User: How can a binder cover a long, greasy helical surface while accommodating the polar groups along its edges? That is the problem posed by this site on the outer membrane protein assembly factor BamE domain-containing protein.

Target: MHPLLRKVSVVATCLLGFALAGCDMQSISELQPGISTEADVRARFGEPARIWPEADGASTFEYNRQPEGHVNYMITIAAGGTMTALTQVLTPENFARVQPGMDQQAVRRLLGQPARKVTYDPSRETDWDWKWLDGPTRAMIFTATFGTDGKLRRAGSREDVPQGG

Starting minibinder: NPYDHLSKAERERLADEKLNLAEAMPQELWNIYKAMQKNMGKNIKELKKLFRKFMKLLKKAIPILMQAIMLLA

Computed backbone of the complex, before any changes:
């Protein structure tokens, strides 16, 4: 591949990713905490993939952009029906909260739906992979590995390095 | 192609200059994006200001990339 064409591909891929992130950011900029309602969230983001019940009657709406994107969102609706929190959950800060012994539901509650799930032989361990960004051109994969008991054994990130051109 | 009057060597040299200029923009976009993430669901006035800055920079970067593509065509 011509060196300049490779450089074009890298920049173009990065700009496309930011353009897609821009679409979500437009919707997010219209959602005011303490004022915007569940109906406003649904109008902007659509139906959640899952609704998680919280203490005090609040609910957390899960919005996944995996596997195509590098983000997932959690939006909390207070018992009174207004949005109180909106978080992009695929971050090093949130990955640090993933700890051994957690079950799959607890990990999904933190990170949303993974991009990929695979069970390996002979160990029969199951990997859940999420795509995330650690820089403008630094795509990463965070992997949570579960044993046959469904409990987290280990987790960590690696670079998502494309092979060849 | 507006660059048909240039030699292949001249077109590649100019395309490289455009792409070197454009290479700095991903880091600037990333810095603004991180600031937006800090403000999402919180300070919506600041988020809107950051989003306008983000889109302005993104809109600036796209033509530079397109010019580089046209030079290499």
């Amino acid at each position: 591949m011509h060196p300049l064409l490779r450089k074009v591909s890298v920049v173009a891929t990065c700009l496309l990713g930011f353009a897609l992130a821009g679409c979500d950011m437009q919707s997010i900029s219209e959602l005011q905490p303490g004022i915007s309602t569940e109906a406003d969230v649904r109008a902007r983001f659509g139906e959640p993939a899952r609704i998680w019940p919280e203490a005090d009657g609040a609910s957390t709406f899960e919005y996944n952009r995996q596997p195509e994107g590098h983000v997932n969102y959690m939006i909390t609706i207070a018992a009174g029906g207004t949005m109180t929190a909106l978080t992009q959950v695929l971050t090093p800060e949130n990955f640090a909260r993933v700890q051994p012994g957690m079950d799959q539901q607890a990990v999904r509650r933190l990170l949303g739906q993974p991009a990929r799930k695979v069970t390996y032989d002979p160990s029969r361990e199951t990997d859940w992979d999420w795509k995330w960004l650690d820089g403008p051109t630094r795509a990463m994969i965070f992997t949570a590995t579960f044993g046959t008991d469904g409990k987290l054994r280990r987790a960590g990130s690696r670079e998502d390095v494309p092979q060849g051109g | 192609n507006p660059y048909d009057h240039l030699s292949k060597a001249e077109r590649e040299r100019l395309a490289d200059e455009k792409l070197n200029l454009a290479e700095a923009m991903p880091q600037e976009l990333w810095n603004i994006y991180k600031a937006m993430q800090k403000n999402m669901g919180k300070n919506i006035k600041e988020l809107k200001k950051l989003f306008r800055k983000f889109m302005k920079l993104l809109k600036k970067a796209i033509p530079i990339l397109m010019q580089a593509i046209m030079l290499l065509a």

Reply: Its two helices must match the site in both shape and polarity. All structures and binding outcomes here are computed predictions, untested by experiment.

User: Is the Glu12Ser variant a better binder than the starting design?

Reply: No, they are predicted to be on par. Serine nearly loses the glutamate's contact with target Leu4, suggesting that contact matters little. The start remains the working design.

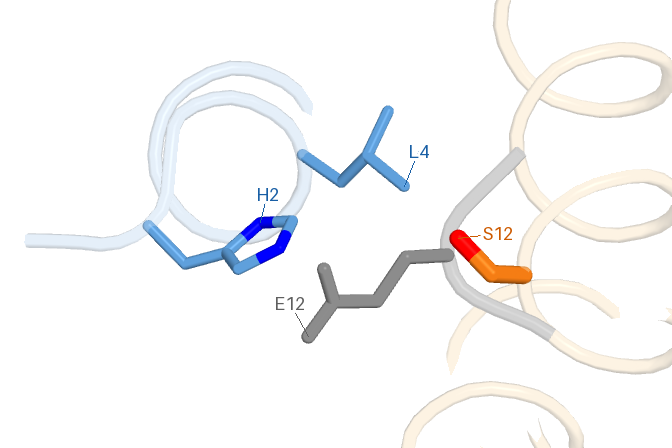
Glu12Ser beside target His2 and Leu4, with the old side chain gray, the new one orange and target residues blue. Each close-up shows one of several predicted models, with close polar atoms joined by dashes; the text follows the consensus of the predictions, so the two can differ.

User: Is Asp16Glu stronger than the working design?

Reply: No, it is modelled as equivalent and is set aside. The longer acid still rests against target Leu4, but target Lys7 loses its salt bridges to binder positions 16 and 23 and its hydrogen bond to binder Asn20.

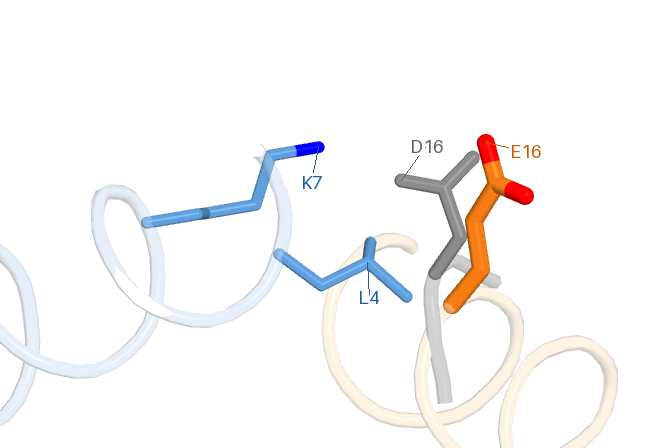
Asp16Glu beside target Leu4 and Lys7.

User: Is binding diminished with Leu47Tyr?

Reply: No, predicted binding is enhanced. On the binder's second helix, tyrosine keeps leucine's contacts with target Ile28 and Ser29, and also reaches target Met25, hydrogen bonding to its backbone. The ring's broader coverage plausibly helps, and Tyr47 enters the working design.

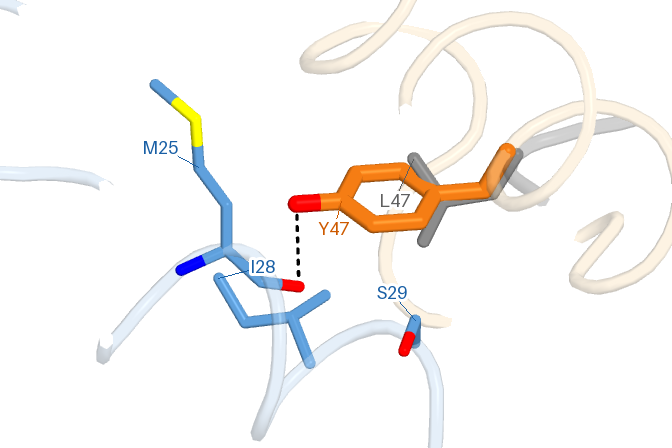
Leu47Tyr with target Met25, Ile28 and Ser29.

User: Does Met40Asp make a better binder?

Reply: No, a poorer one is predicted, so methionine stays. From the binder's loop it lies against target Ile28, Leu86 and Thr87, whereas aspartate only grazes Leu86. A short, charged side chain probably suits this largely nonpolar patch badly.

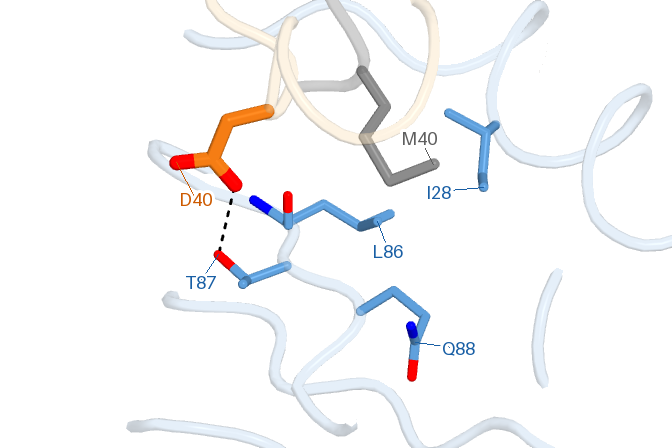
Met40Asp with target Ile28, Leu86, Thr87 and Gln88.

User: Is the Leu65Phe variant stronger?

Reply: No, it is computed to be weaker, and leucine stays. Both side chains touch target Val8, Val11, Ala12 and Leu15, but binder Leu58 loses target Leu15, and binder Glu23 its salt bridge. The bulky ring may disturb how the helices meet.

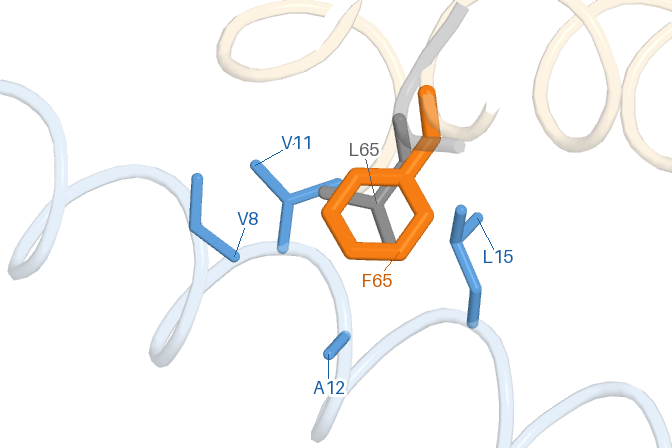
Leu65Phe with target Val8, Val11, Ala12 and Leu15.

User: Does Tyr33Phe diminish binding?

Reply: No, modelled binding is undiminished. Either ring meets target Phe18 and Met25, so the hydroxyl seems dispensable. With no gain, the working design stands.

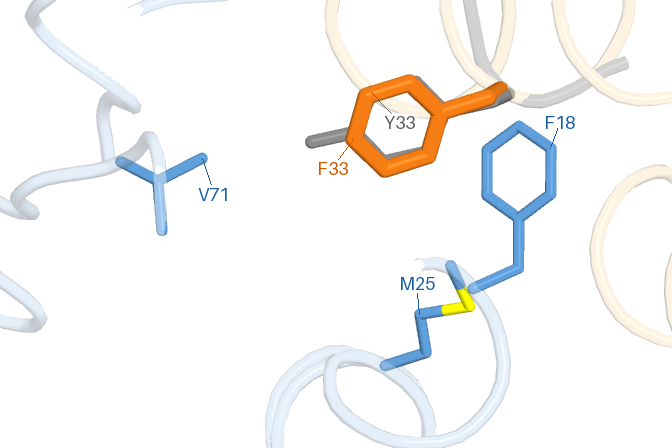
Tyr33Phe near target Phe18, Met25 and Val71.

User: Is the Gln27Trp version a better binder?

Reply: No, the predictions put them level. Tryptophan keeps the contact with target Pro136 and adds neighboring Gly135 without evident benefit, so glutamine remains.

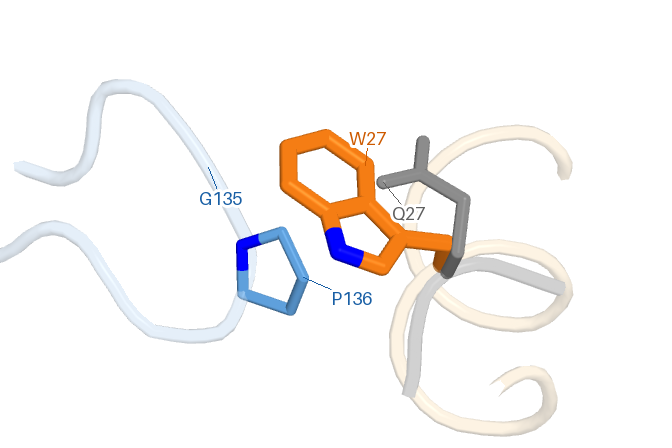
Gln27Trp beside target Gly135 and Pro136.

User: Is Trp30Tyr together with Ile44Asn stronger?

Reply: No, equivalent binding is expected, and neither is kept. Tyrosine trades target Leu133 for Phe18, stays against Gly135 and Pro136, and hydrogen bonds to the Gly135 backbone. Asparagine retains target Gln32 but loses Ser29. Both may be tolerated, or their effects may cancel.

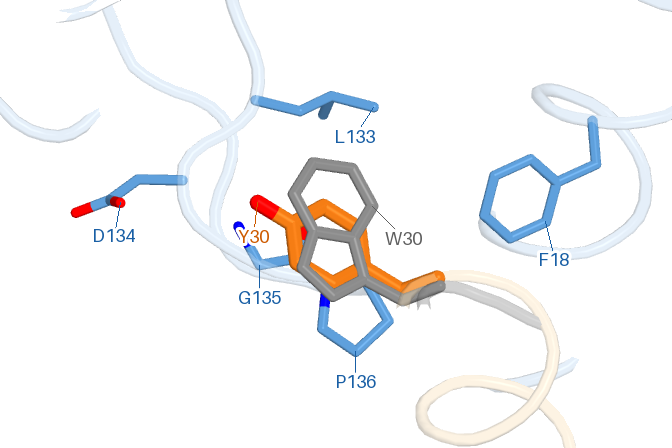
Trp30Tyr with target Phe18 and Leu133 through Pro136.

User: Is binding diminished by Tyr47Val with Lys48Thr?

Reply: Yes, predicted binding falls, and both are dropped. Valine touches target Ile28 and Ser29 but no longer reaches Met25, while threonine replaces lysine's packing against target Ser29 with a hydrogen bond to its backbone. Losing the ring is a plausible cause, though the substitutions are not separated.

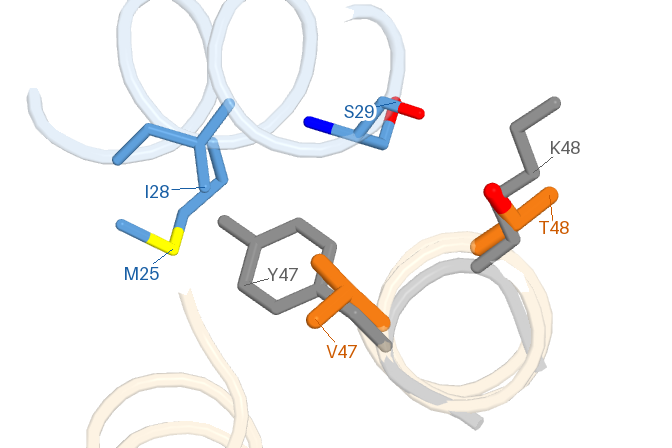
Tyr47Val and Lys48Thr with target Met25, Ile28 and Ser29.

User: Does Glu23Met give a better binder?

Reply: No, it is modelled as comparable, so glutamate stays. Methionine exchanges the salt bridge to target Lys7 for packing along target Lys7, Val10 and Val11, apparently an even trade.

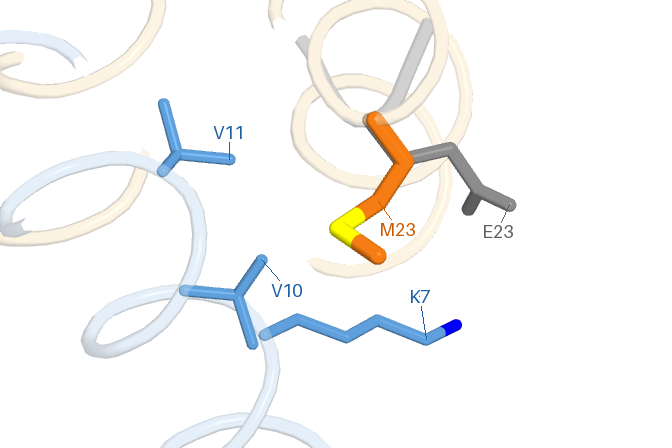
Glu23Met with target Lys7, Val10 and Val11.

User: Is Ile62Gln stronger?

Reply: No, computed binding is equivalent. Either side chain only brushes target Leu15, which may explain why polarity makes little difference. Isoleucine remains.

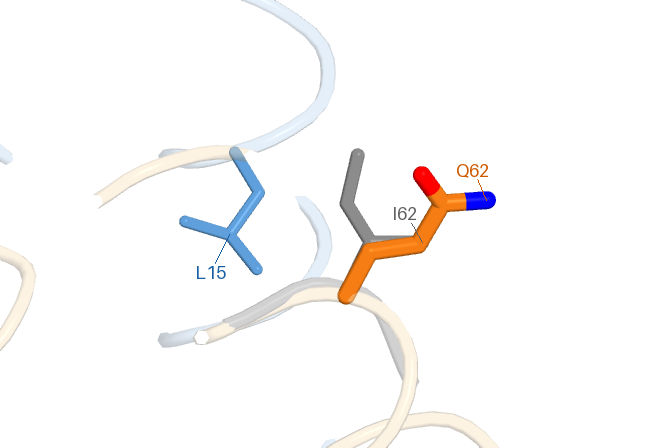
Ile62Gln near target Leu15.

User: Does binding suffer with Gln37Ser?

Reply: No, it is predicted to hold steady. Serine gives up glutamine's packing and hydrogen bond with target Gln88, and binder Tyr47 loses its hydrogen bond to target Met25. Neither bond therefore looks essential. The working design is unchanged.

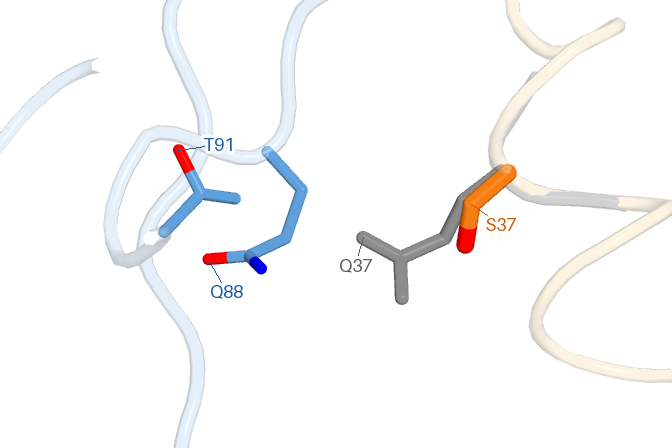
Gln37Ser near target Gln88 and Thr91.

User: Is the variant with Pro26Glu and Gln37Glu a better binder?

Reply: Yes, it is predicted to be better, and both are carried forward. Where proline touches target Cys14 and Pro136, binder Glu26 lies along target Val11, Cys14 and Leu15. Binder Glu37 preserves the contacts with target Gln88. Glutamate's methylene groups can cover nonpolar surface, and removing proline may favor the first helix, but neither substitution can be credited alone.

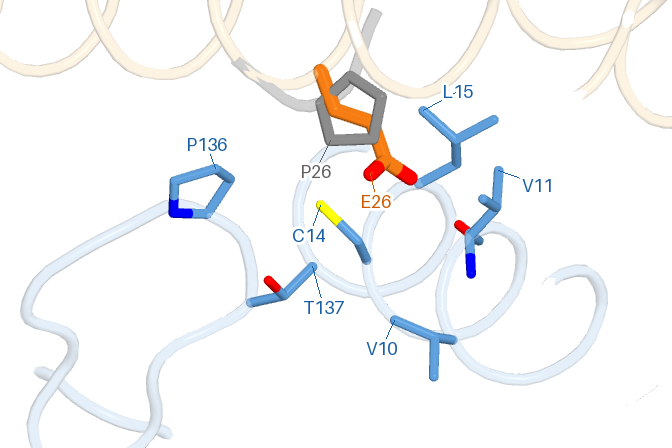
Pro26Glu with target Val11, Cys14, Leu15 and Pro136.

User: Is Tyr33Gln stronger than this working design?

Reply: Yes, it is modelled as stronger and is kept. Glutamine touches target Met25 just as tyrosine does, while target Phe18 gains binder Glu26 as a partner and loses binder Trp30. A slimmer side chain may let the helix settle differently, though the contacts offer no clear explanation.

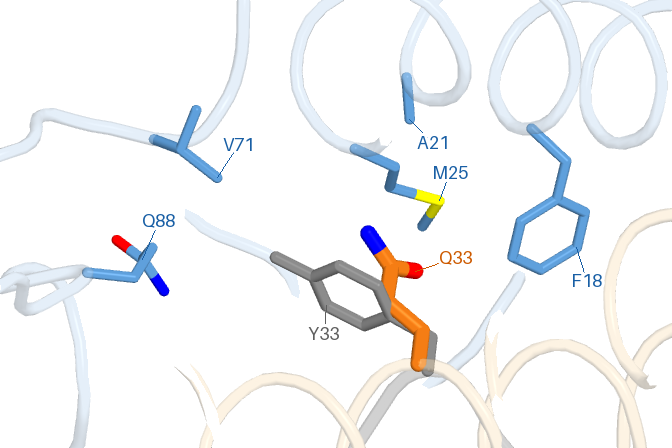
Tyr33Gln near target Phe18, Ala21 and Met25.

User: Is binding diminished with Met40Val?

Reply: Yes, it is expected to decline, so methionine stays. Valine keeps target Ile28 and Leu86 but misses Tyr73 and Thr87, and binder Glu37 parts from target Gln88. This position seems to need reach as well as nonpolar character.

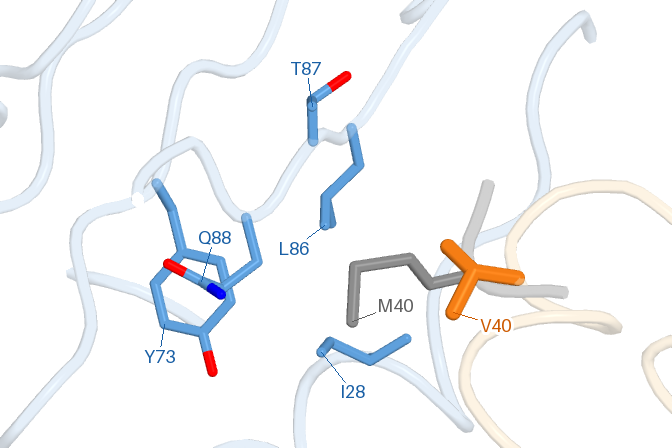
Met40Val with target Ile28, Tyr73, Leu86 and Thr87.

User: Do Ala22Glu and Trp30Leu make a better binder?

Reply: No, a far poorer one is predicted, and both are dropped. The variant cannot be placed reliably on the target, so its contacts are unknown. In the working design, Trp30 spans target Leu133 through Pro136, and Ala22 just skims target Val11. Losing the broad ring, adding charge beside valine, or both could be responsible.

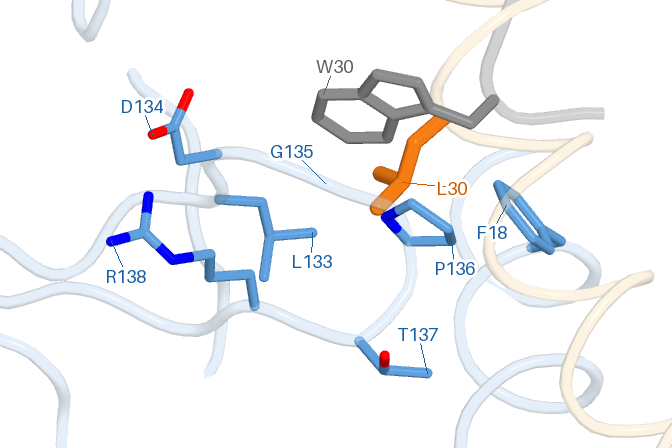
Trp30Leu laid onto the earlier design's pose, near target Phe18 and Leu133 through Arg138.

User: Is Glu26Asp with Leu65Val stronger?

Reply: No, it is computed to be weaker, and neither is kept. Aspartate retains target Phe18 but loses Val11, Cys14 and Leu15. Valine holds target Ala12 and Leu15 but also loses Val11. Shorter side chains probably cover this helix less well, though each one's share is unknown.

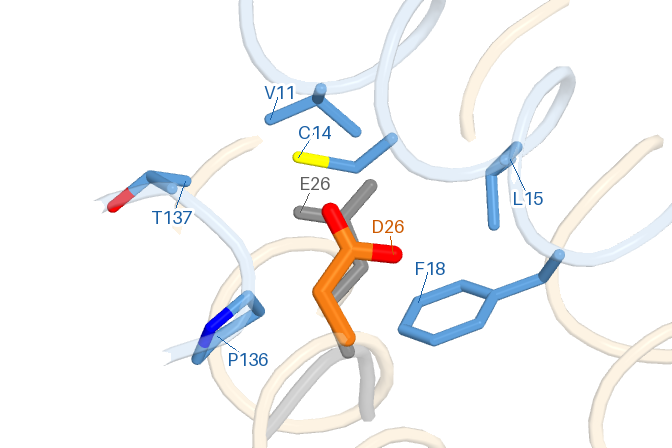
Glu26Asp with target Val11, Cys14, Leu15 and Phe18.

User: Which design is best overall?

Reply: The one carrying Pro26Glu, Tyr33Gln, Gln37Glu and Leu47Tyr. It is predicted to bind far better than the start, with a confidently modelled interface.

Its sequence: NPYDHLSKAERERLADEKLNLAEAMEQELWNIQKAMEKNMGKNIKEYKKLFRKFMKLLKKAIPILMQAIMLLA

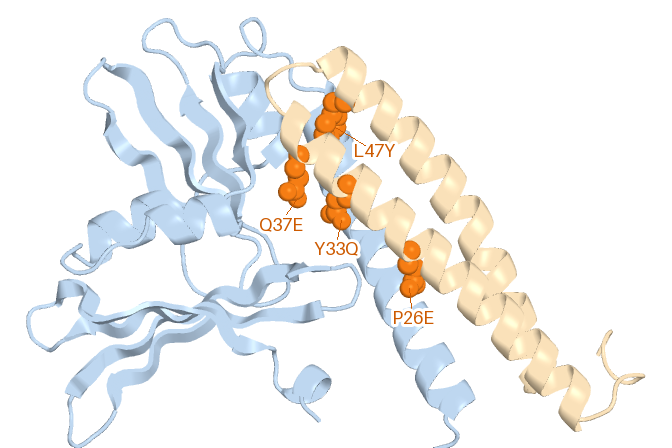
The final complex, with the target pale blue, the binder pale orange and side chains that differ from the start as orange spheres.

User: What does this target want from a binder?

Reply: The predictions favor side chains long enough to cover its nonpolar surface. On the binder, that means Met40 reaching target Ile28, Tyr73, Leu86 and Thr87, Tyr47 spanning target Met25 to Ser29, and Leu65 fitting against target Val11, Ala12 and Leu15. Binder Leu29, Phe54 and Leu58 surround target Phe18, though none is varied here.

On the first helix, they favor glutamine over an aromatic ring at 33, glutamates at 26 and 37 taken together, and probably an aromatic at 30 against target Gly135 and Pro136. Binder positions 12, 16, 23, 27 and 62 tolerate the substitutions tried.

They disfavor short side chains at 40, phenylalanine at 65, and the pairs Tyr47Val with Lys48Thr, Glu26Asp with Leu65Val and, most of all, Ala22Glu with Trp30Leu.